User: How does this starting minibinder sit on its target, a plasmid stabilization protein from Hyphomicrobiales?

Target: MRVFVTDAAWDDMLDIVRTVARDNPQRADTFLDELYDACRDIGRFPLASPPLPDRPAAGIRRKVHGNYLIFYRLQAGTVEILRLVHGARDYERLLFPEG

Starting design: MSSEYLKEMAMRFLLKLLIFLFVLNGRGAVSEEAFKRRFRRLRSLISTREFSSLSEAFAFVRRRVREVLRRR

A model of the two together, with the target as the first chain:
């Protein structure tokens, strides 16, 4: 299934990799590639994770990658990567802001 | 090599280049918000462009980043 990385997800990847670069510059380059590849891999088994139980009508699913959570949804035959967040964060407001 | 693949490579290259220039080389005088705005703008330029090779895609990214460095 085709994978589309949203602007918000690109911004999340930038923030994550920028933080890694400050602590370990050598690691930042490979970590970006790992995050991107993890997003692409969702397209292989897009139904492997169920919708989030708290808001099933939103259709948002979650994949764990290391210490990070990749939030995505399926839209018109495409995997949309919505956000990437550190697993210790309260992601509810990031996914469901008062809009 | 598809144009979508070339756009994806261009976006990855853009992010790596911006991290190198603004985080690692001490060009961090730009605020975080201005940095993100430039990243979003440059991604938009890539997304609307058709590329025929990696060389073309990377040259486009380098040129646009250079233009951003010259602007306020």
């Amino acid at each position: 299934m085709r994978v589309f990385v949203t602007d918000a997800a690109w911004d999340d990847m930038l923030d994550i990799v920028r933080t890694v670069a400050r602590d370990n510059p050598q690691r930042a380059d490979t970590f970006l590639d790992e995050l991107y590849d993890a997003c692409r891999d969702i397209g292989r088994f897009p139904l492997a994770s169920p919708p989030l139980p708290d808001r099933p009508a939103a259709g948002i699913r979650r994949k764990v990658h290391g210490n990070y959570l990749i939030f995505y949804r399926l839209q018109a035959g495409t995997v949309e990567i919505l956000r990437l967040v550190h697993g210790a964060r309260d992601y509810e407001r990031l996914l469901f802001p008062e809009g | 090599m598809s144009s979508e693949y070339l756009k994806e490579m261009a976006m990855r290259f853009l992010l790596k280049l911006l991290i190198f220039l603004f985080v690692l080389n001490g060009r961090g005088a730009v605020s975080e918000e201005a940095f993100k705005r430039r990243f979003r703008r440059l991604r938009s330029l890539i997304s609307t462009r058709e590329f025929s090779s990696l060389s073309e895609a990377f040259a486009f990214v380098r040129r646009r980043v250079r233009e951003v460095l010259r602007r306020r």

Model: The binder's first helix lays Met11, Leu15 and Ile19 across a hydrophobic target patch including Trp10, Leu14 and Val17. Its second helix adds Phe35 and Phe39, and salt bridges line the edges. All structures and binding effects here are predictions, with nothing measured.

User: What does E8F+F39R do to the binder?

Model: Glu8 bonds with the target's Tyr36 and Arg40, while Phe39 covers its Trp10 and Leu14. The result is a large predicted loss, with no reliable placement. Putting charge on the hydrophobic patch may hurt, though either replacement could be responsible.

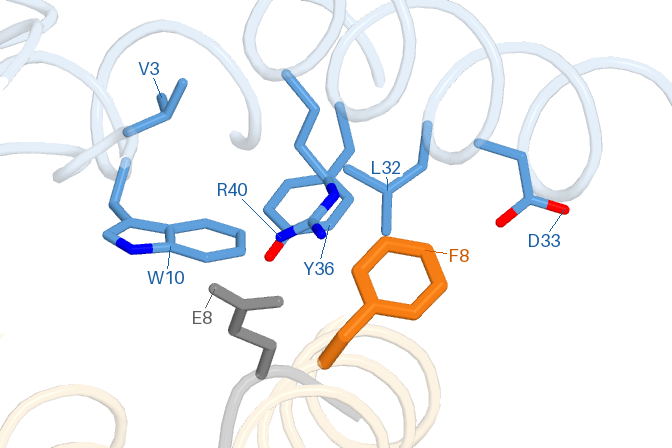
E8F near the target's Trp10, Tyr36 and Arg40, with the old side chain gray, the new one orange and target residues blue. In every panel, a dashed line is a polar contact in that particular model; some don't hold up in repeat predictions, and the text doesn't count them.

User: What about R27K?

Model: Arg27, in a binder loop, has no lasting target contact. Computed binding is essentially unchanged. Lysine keeps the charge and makes no lasting contact either, which probably explains it. The starting design remains the current lead.

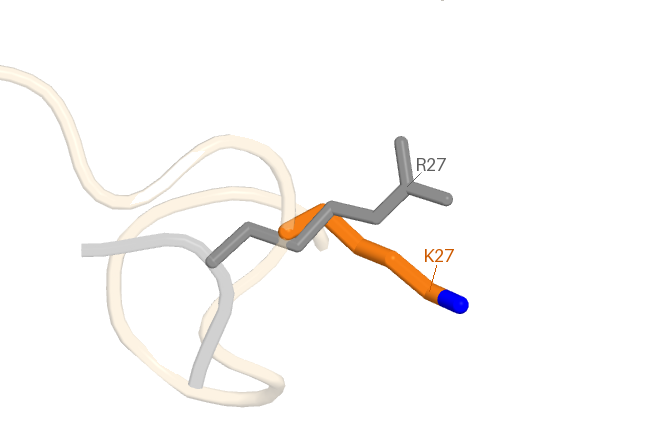
R27K, with no target residue near enough to draw.

User: And R12W+R43Y?

Model: Arg12 touches the target's Trp10 and Tyr36 and pairs with Asp33; Arg43 pairs with its Asp7 and Asp11. The design is predicted to destabilize the complex greatly. Its position is uncertain, but aromatic rings cannot supply those salt bridges.

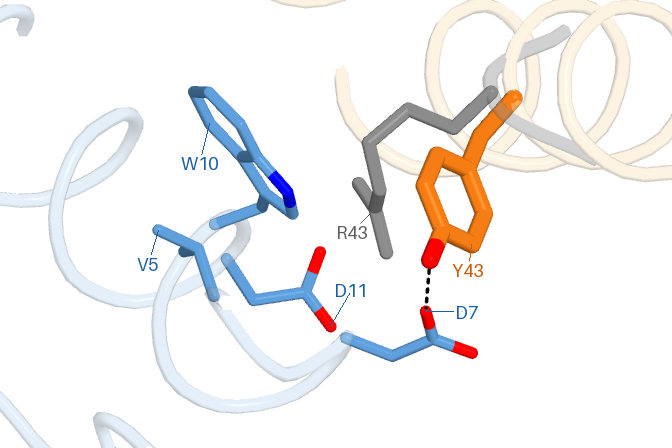
R43Y beside target residues Asp7, Trp10 and Asp11.

User: What if Glu8 is shortened, with E8D?

Model: Glu8 hydrogen-bonds to the target's Tyr36 and forms a salt bridge with its Arg40. Computed binding holds about level, so the current lead stands. Aspartate retains both interactions, suggesting that the shorter acid reaches far enough.

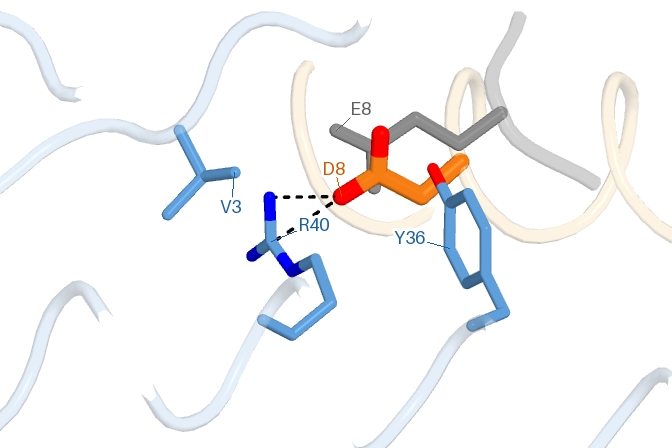
E8D with the target's Val3, Tyr36 and Arg40.

User: How does R43E fare?

Model: Arg43 rests against the target's Asp7 and Trp10, forming salt bridges with Asp7 and Asp11. Computed binding goes down sharply. No dependable arrangement emerges, and the likely cause is repulsion between glutamate and those aspartates.

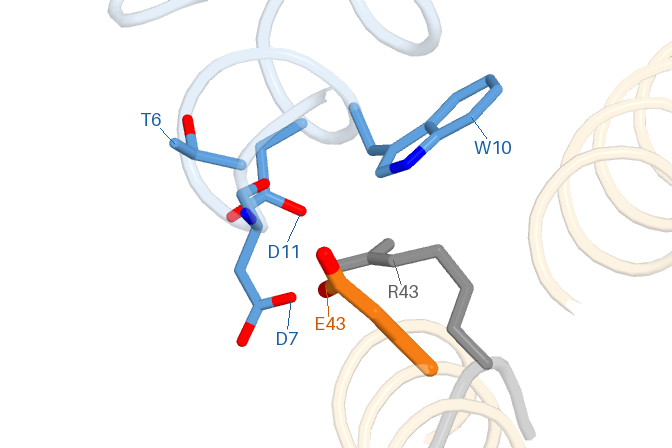
R43E near target residues Asp7, Trp10 and Asp11.

User: What comes of E8Y+I19F+V23Q?

Model: Glu8 holds the target's Tyr36 and Arg40, Ile19 meets its Leu14, Val17 and Arg18, and Val23 touches that same Arg18. This design brings a predicted loss and cannot be placed with confidence. The larger side chains may crowd the interface, but their effects are inseparable.

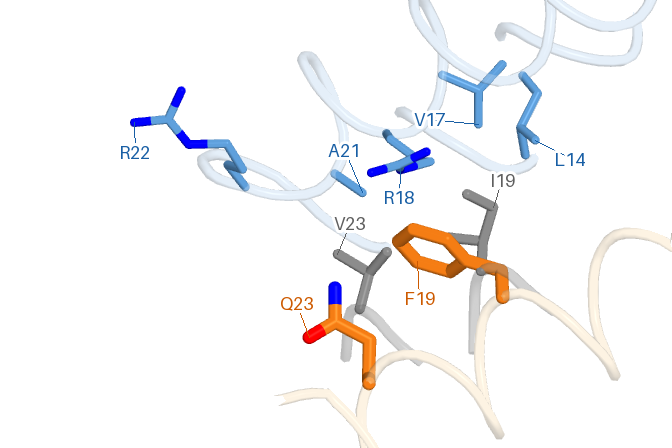
I19F and V23Q near the target's Leu14, Val17, Arg18 and Ala21.

User: And F39N alone?

Model: Phe39 lies over the target's Trp10 and Leu14. Replacing it with asparagine is predicted to destabilize the complex severely, leaving its geometry unsettled. A small polar amide presumably cannot cover this hydrophobic surface as a ring does.

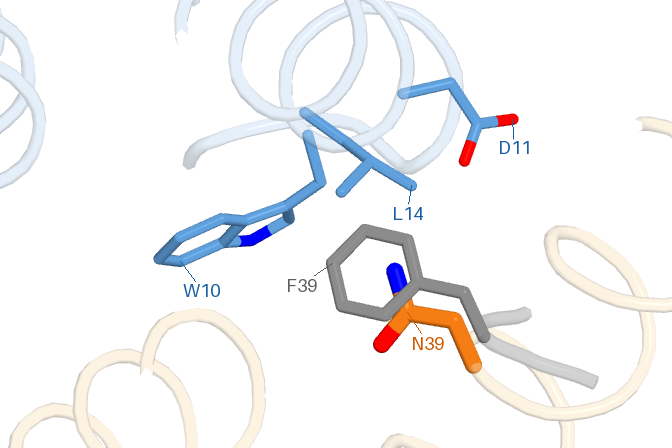
F39N beside target residues Trp10, Asp11 and Leu14.

User: What happens with E8Y+F39S+R40K?

Model: Glu8 engages the target's Tyr36 and Arg40, and Phe39 its Trp10 and Leu14, while the binder's own Arg40 pairs with target Asp11. Computed binding goes down, without a trustworthy structure. Losing the ring at 39 plausibly contributes, given F39N, though nothing is isolated here.

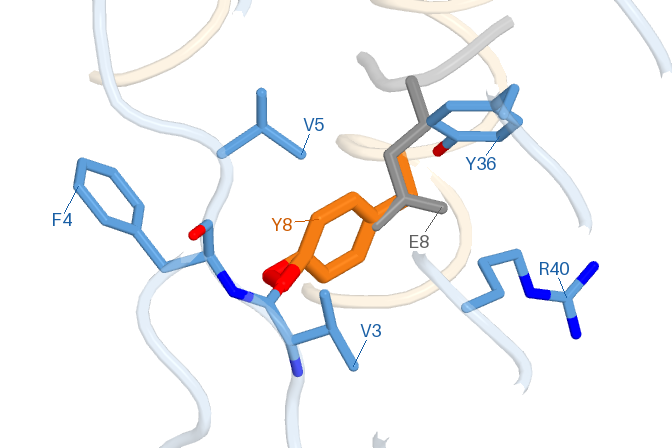
E8Y near the target's Val3, Val5, Tyr36 and Arg40.

User: What does reversing a charge with E8K do?

Model: Glu8 offers its negative charge to the target's Arg40, next to Tyr36. The replacement gives a large predicted loss. Where the binder would sit is unclear, but lysine probably repels that arginine.

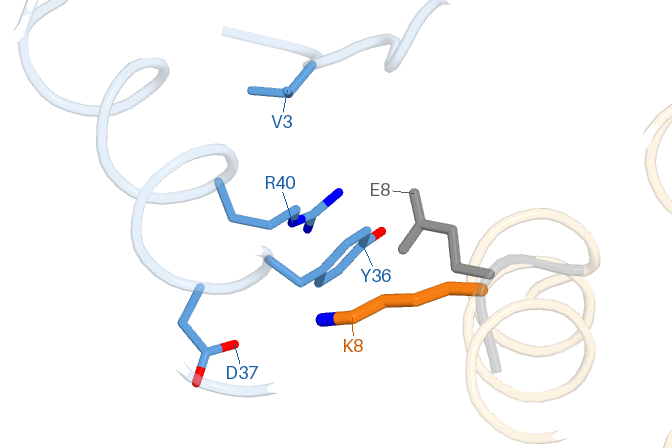
E8K laid onto the earlier design's pose, near target residues Tyr36, Asp37 and Arg40.

User: How about R12K?

Model: Arg12 leans on the target's Trp10 and Tyr36 and pairs with Asp33. Lysine is predicted to stabilize the complex, making this the current lead. It keeps the salt bridge and lies against target Leu32 and Tyr36, perhaps fitting better with its smaller tip. Farther along, binder Phe22 reaches target Arg18 and Arg22, while binder Leu24 loses contact.

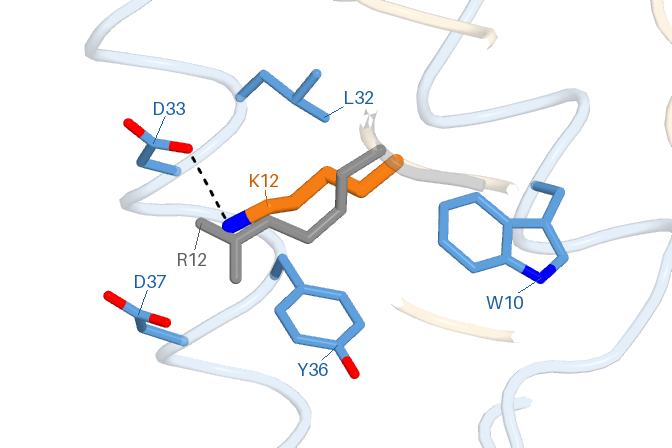
R12K among the target's Trp10, Leu32, Asp33 and Tyr36.

User: What does Y5W+R27L do on that background?

Model: Tyr5 has no consistent partner, and Arg27 now touches the target's Arg22. Computed binding goes down, so neither replacement is kept. Trp5 only grazes target Arg40, Leu27 still meets Arg22, and binder Phe22 loses its contact with Arg22. These shifts offer no clear explanation.

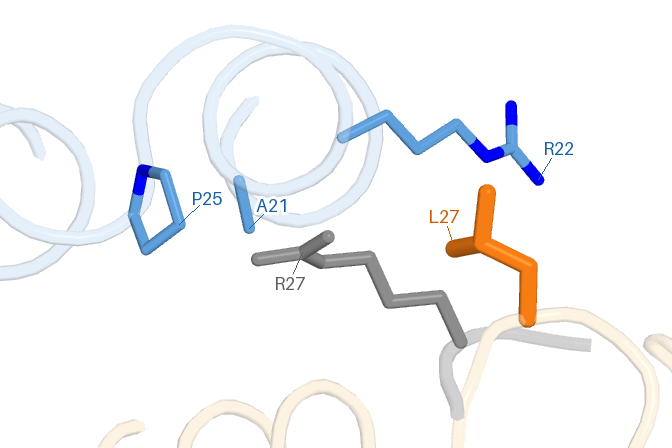
R27L near target residues Ala21, Arg22 and Pro25.

User: And F39Y?

Model: Phe39 contacts the target's Trp10 and Leu14. Tyrosine yields a predicted gain and joins Lys12 in the current lead. The ring stays against Leu14 and now hydrogen-bonds to target Asp11. Tyrosine likely suits this border between hydrophobic and acidic surface because it adds a hydroxyl without giving up the ring.

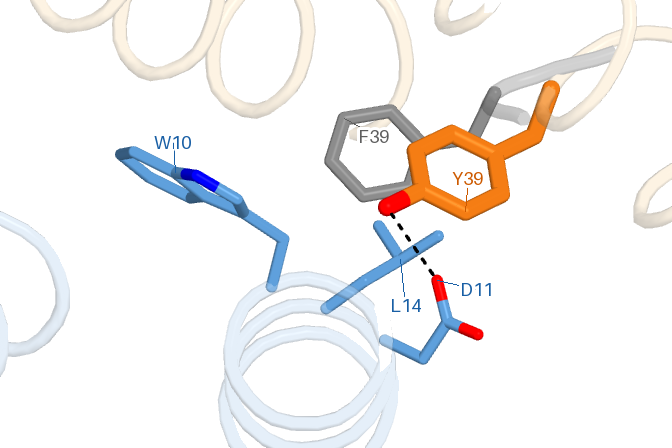
F39Y with the target's Trp10, Asp11 and Leu14.

User: What about E8R?

Model: Glu8 now touches the target's Trp10 as well as bonding with Tyr36 and Arg40. Computed binding goes down steeply, and no convincing pose is found. As with lysine, a positive charge facing the target's Arg40 is the probable cause.

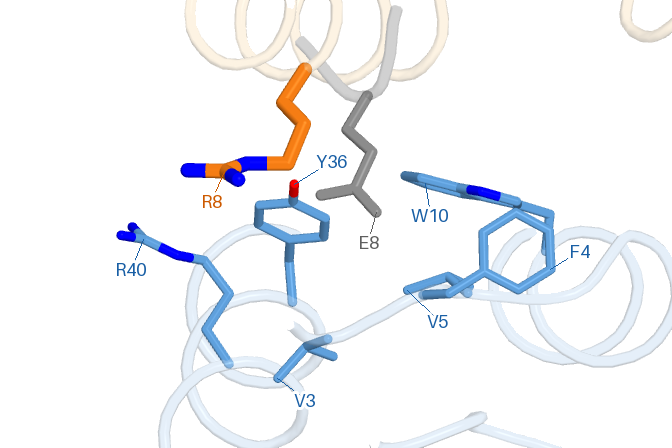
E8R near target residues Val3, Trp10, Tyr36 and Arg40.

User: How does E8F do by itself?

Model: Glu8 has the same target partners, Trp10, Tyr36 and Arg40. The outcome is a large predicted loss. Phenylalanine touches Trp10 and Tyr36 but forfeits the hydrogen bond and salt bridge, and binder Tyr39 loses its bond to target Asp11. The rigid ring may fit too awkwardly to compensate.

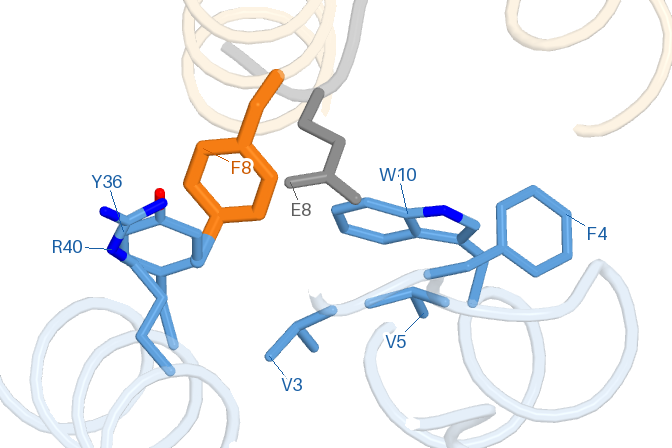
E8F among the target's Val3, Val5, Trp10, Tyr36 and Arg40.

User: And K12E?

Model: Lys12 sits against the target's Trp10, Leu32 and Tyr36, paired with Asp33. Glutamate is predicted to destabilize the complex greatly. The pose is unresolved, but attraction to Asp33 presumably becomes repulsion.

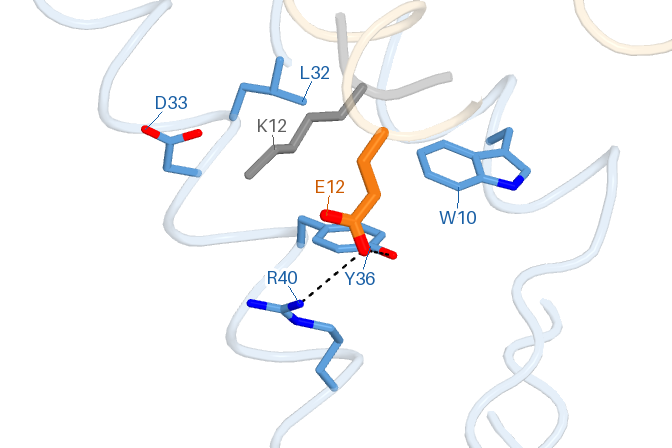
K12E near target residues Trp10, Leu32, Asp33 and Tyr36.

User: What follows from E8M+F22W?

Model: Glu8 contacts the target's Trp10, Tyr36 and Arg40, while Phe22 currently has no stable partner. Computed binding goes up, and both replacements enter the current lead. Met8 nestles among target Val3, Val5, Trp10 and Tyr36, and Trp22 rests on target Arg18. An acid at 8 is therefore dispensable, and flexible methionine may fit where phenylalanine struggles, though the credit cannot be divided between the replacements.

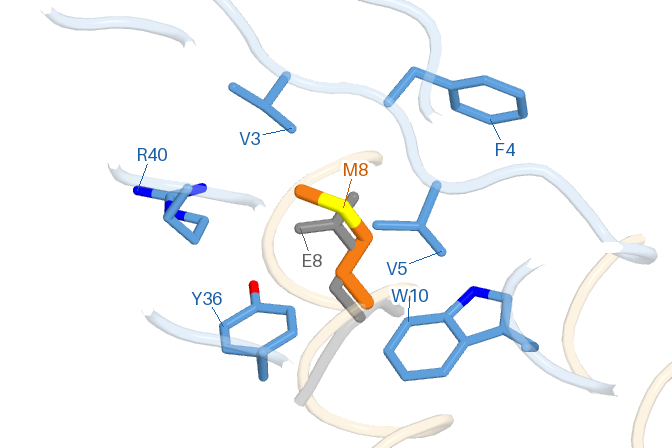
E8M among the target's Val3, Val5, Trp10 and Tyr36.

User: What about M9E+I19V+A34E?

Model: Met9 brushes the target's Tyr36, Ile19 contacts its Leu14, Val17 and Arg18, and Ala34 has no regular partner. Together the replacements give a predicted gain and become part of the current lead. Glu9 hydrogen-bonds to Tyr36, Val19 only skims the target, and Glu34 makes no lasting contact. Glu9 may restore what Glu8 once offered Tyr36, but no design tests it alone.

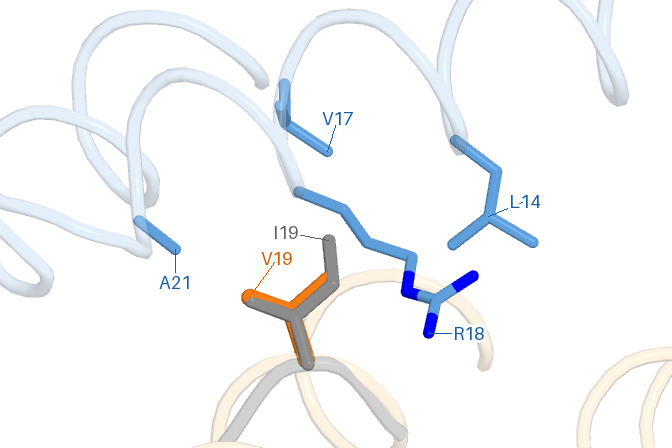
I19V beside target residues Leu14, Val17, Arg18 and Ala21.

User: How does E32A+R49T fare?

Model: Glu32 forms a salt bridge with the target's Arg18, and Arg49 lies in a loop without sustained target contact. The design is predicted to destabilize the complex, so the current lead stays. Ala32 hardly reaches Arg18, and Thr49 remains uninvolved. The missing salt bridge is the likelier cause, although the replacements come together.

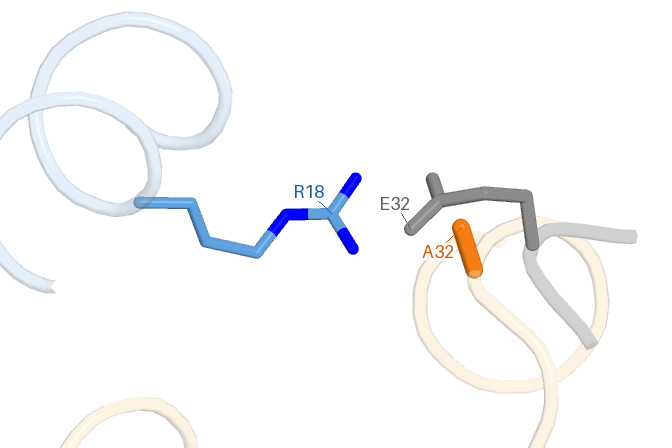
E32A beside the target's Arg18.

User: And Y5F+K16G+R43Y?

Model: Tyr5 touches the target's Arg40, Lys16 pairs with its Asp29 and Asp33 beside Leu32, and Arg43 pairs with its Asp7 and Asp11. Computed binding goes down. Phe5 keeps its contact, Gly16 scarcely meets Leu32, and Tyr43 lies against Asp7 and Trp10. Binder Tyr39 also loses its bond to Asp11. The vanished salt bridges probably matter, and glycine may loosen the helix.

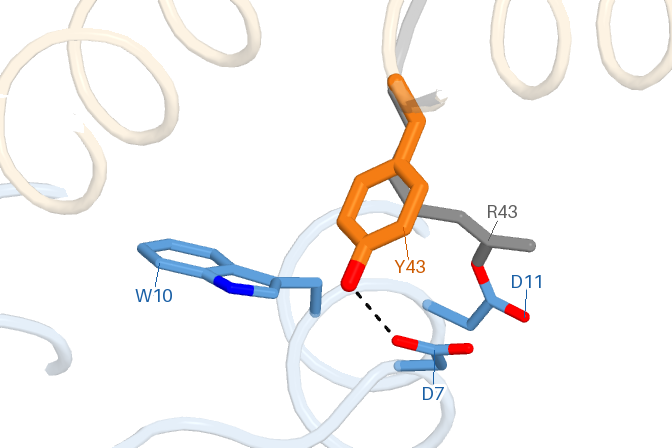
R43Y with target residues Asp7, Trp10 and Asp11.

User: Which design is best overall?

Model: The one carrying E8M+M9E+R12K+I19V+F22W+A34E+F39Y, which shows a large predicted gain over the start and a confidently modelled interface.

Final design: MSSEYLKMEAMKFLLKLLVFLWVLNGRGAVSEEEFKRRYRRLRSLISTREFSSLSEAFAFVRRRVREVLRRR

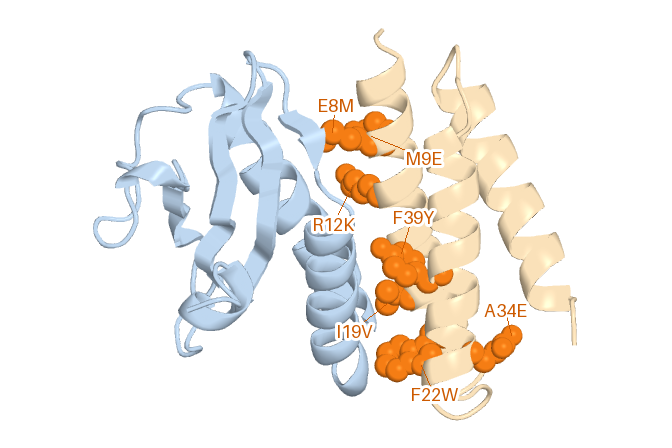
The whole final complex, with the target pale blue, the binder pale orange and side chains that differ from the start as orange spheres.

User: What does this target want from a binder?

Model: The predictions favor a hydrophobic center bordered by matching charges. Binder Met11, Leu15 and Phe35 cover the patch around target Trp10 and Leu14, although they are never varied. Position 39 favors a ring, preferably tyrosine, which also bonds to target Asp11.

Positive residues suit binder positions 12, 16 and 43, facing the target's aspartates, with lysine preferred to arginine at 12. Binder Glu32 and Trp22 meet target Arg18, while Met8 and Glu9 serve the region around target Tyr36. Support for these four, and for Lys16, comes from combined replacements.

The predictions argue against acids at 12 or 43, positive charges or phenylalanine at 8, and small polar side chains at 39.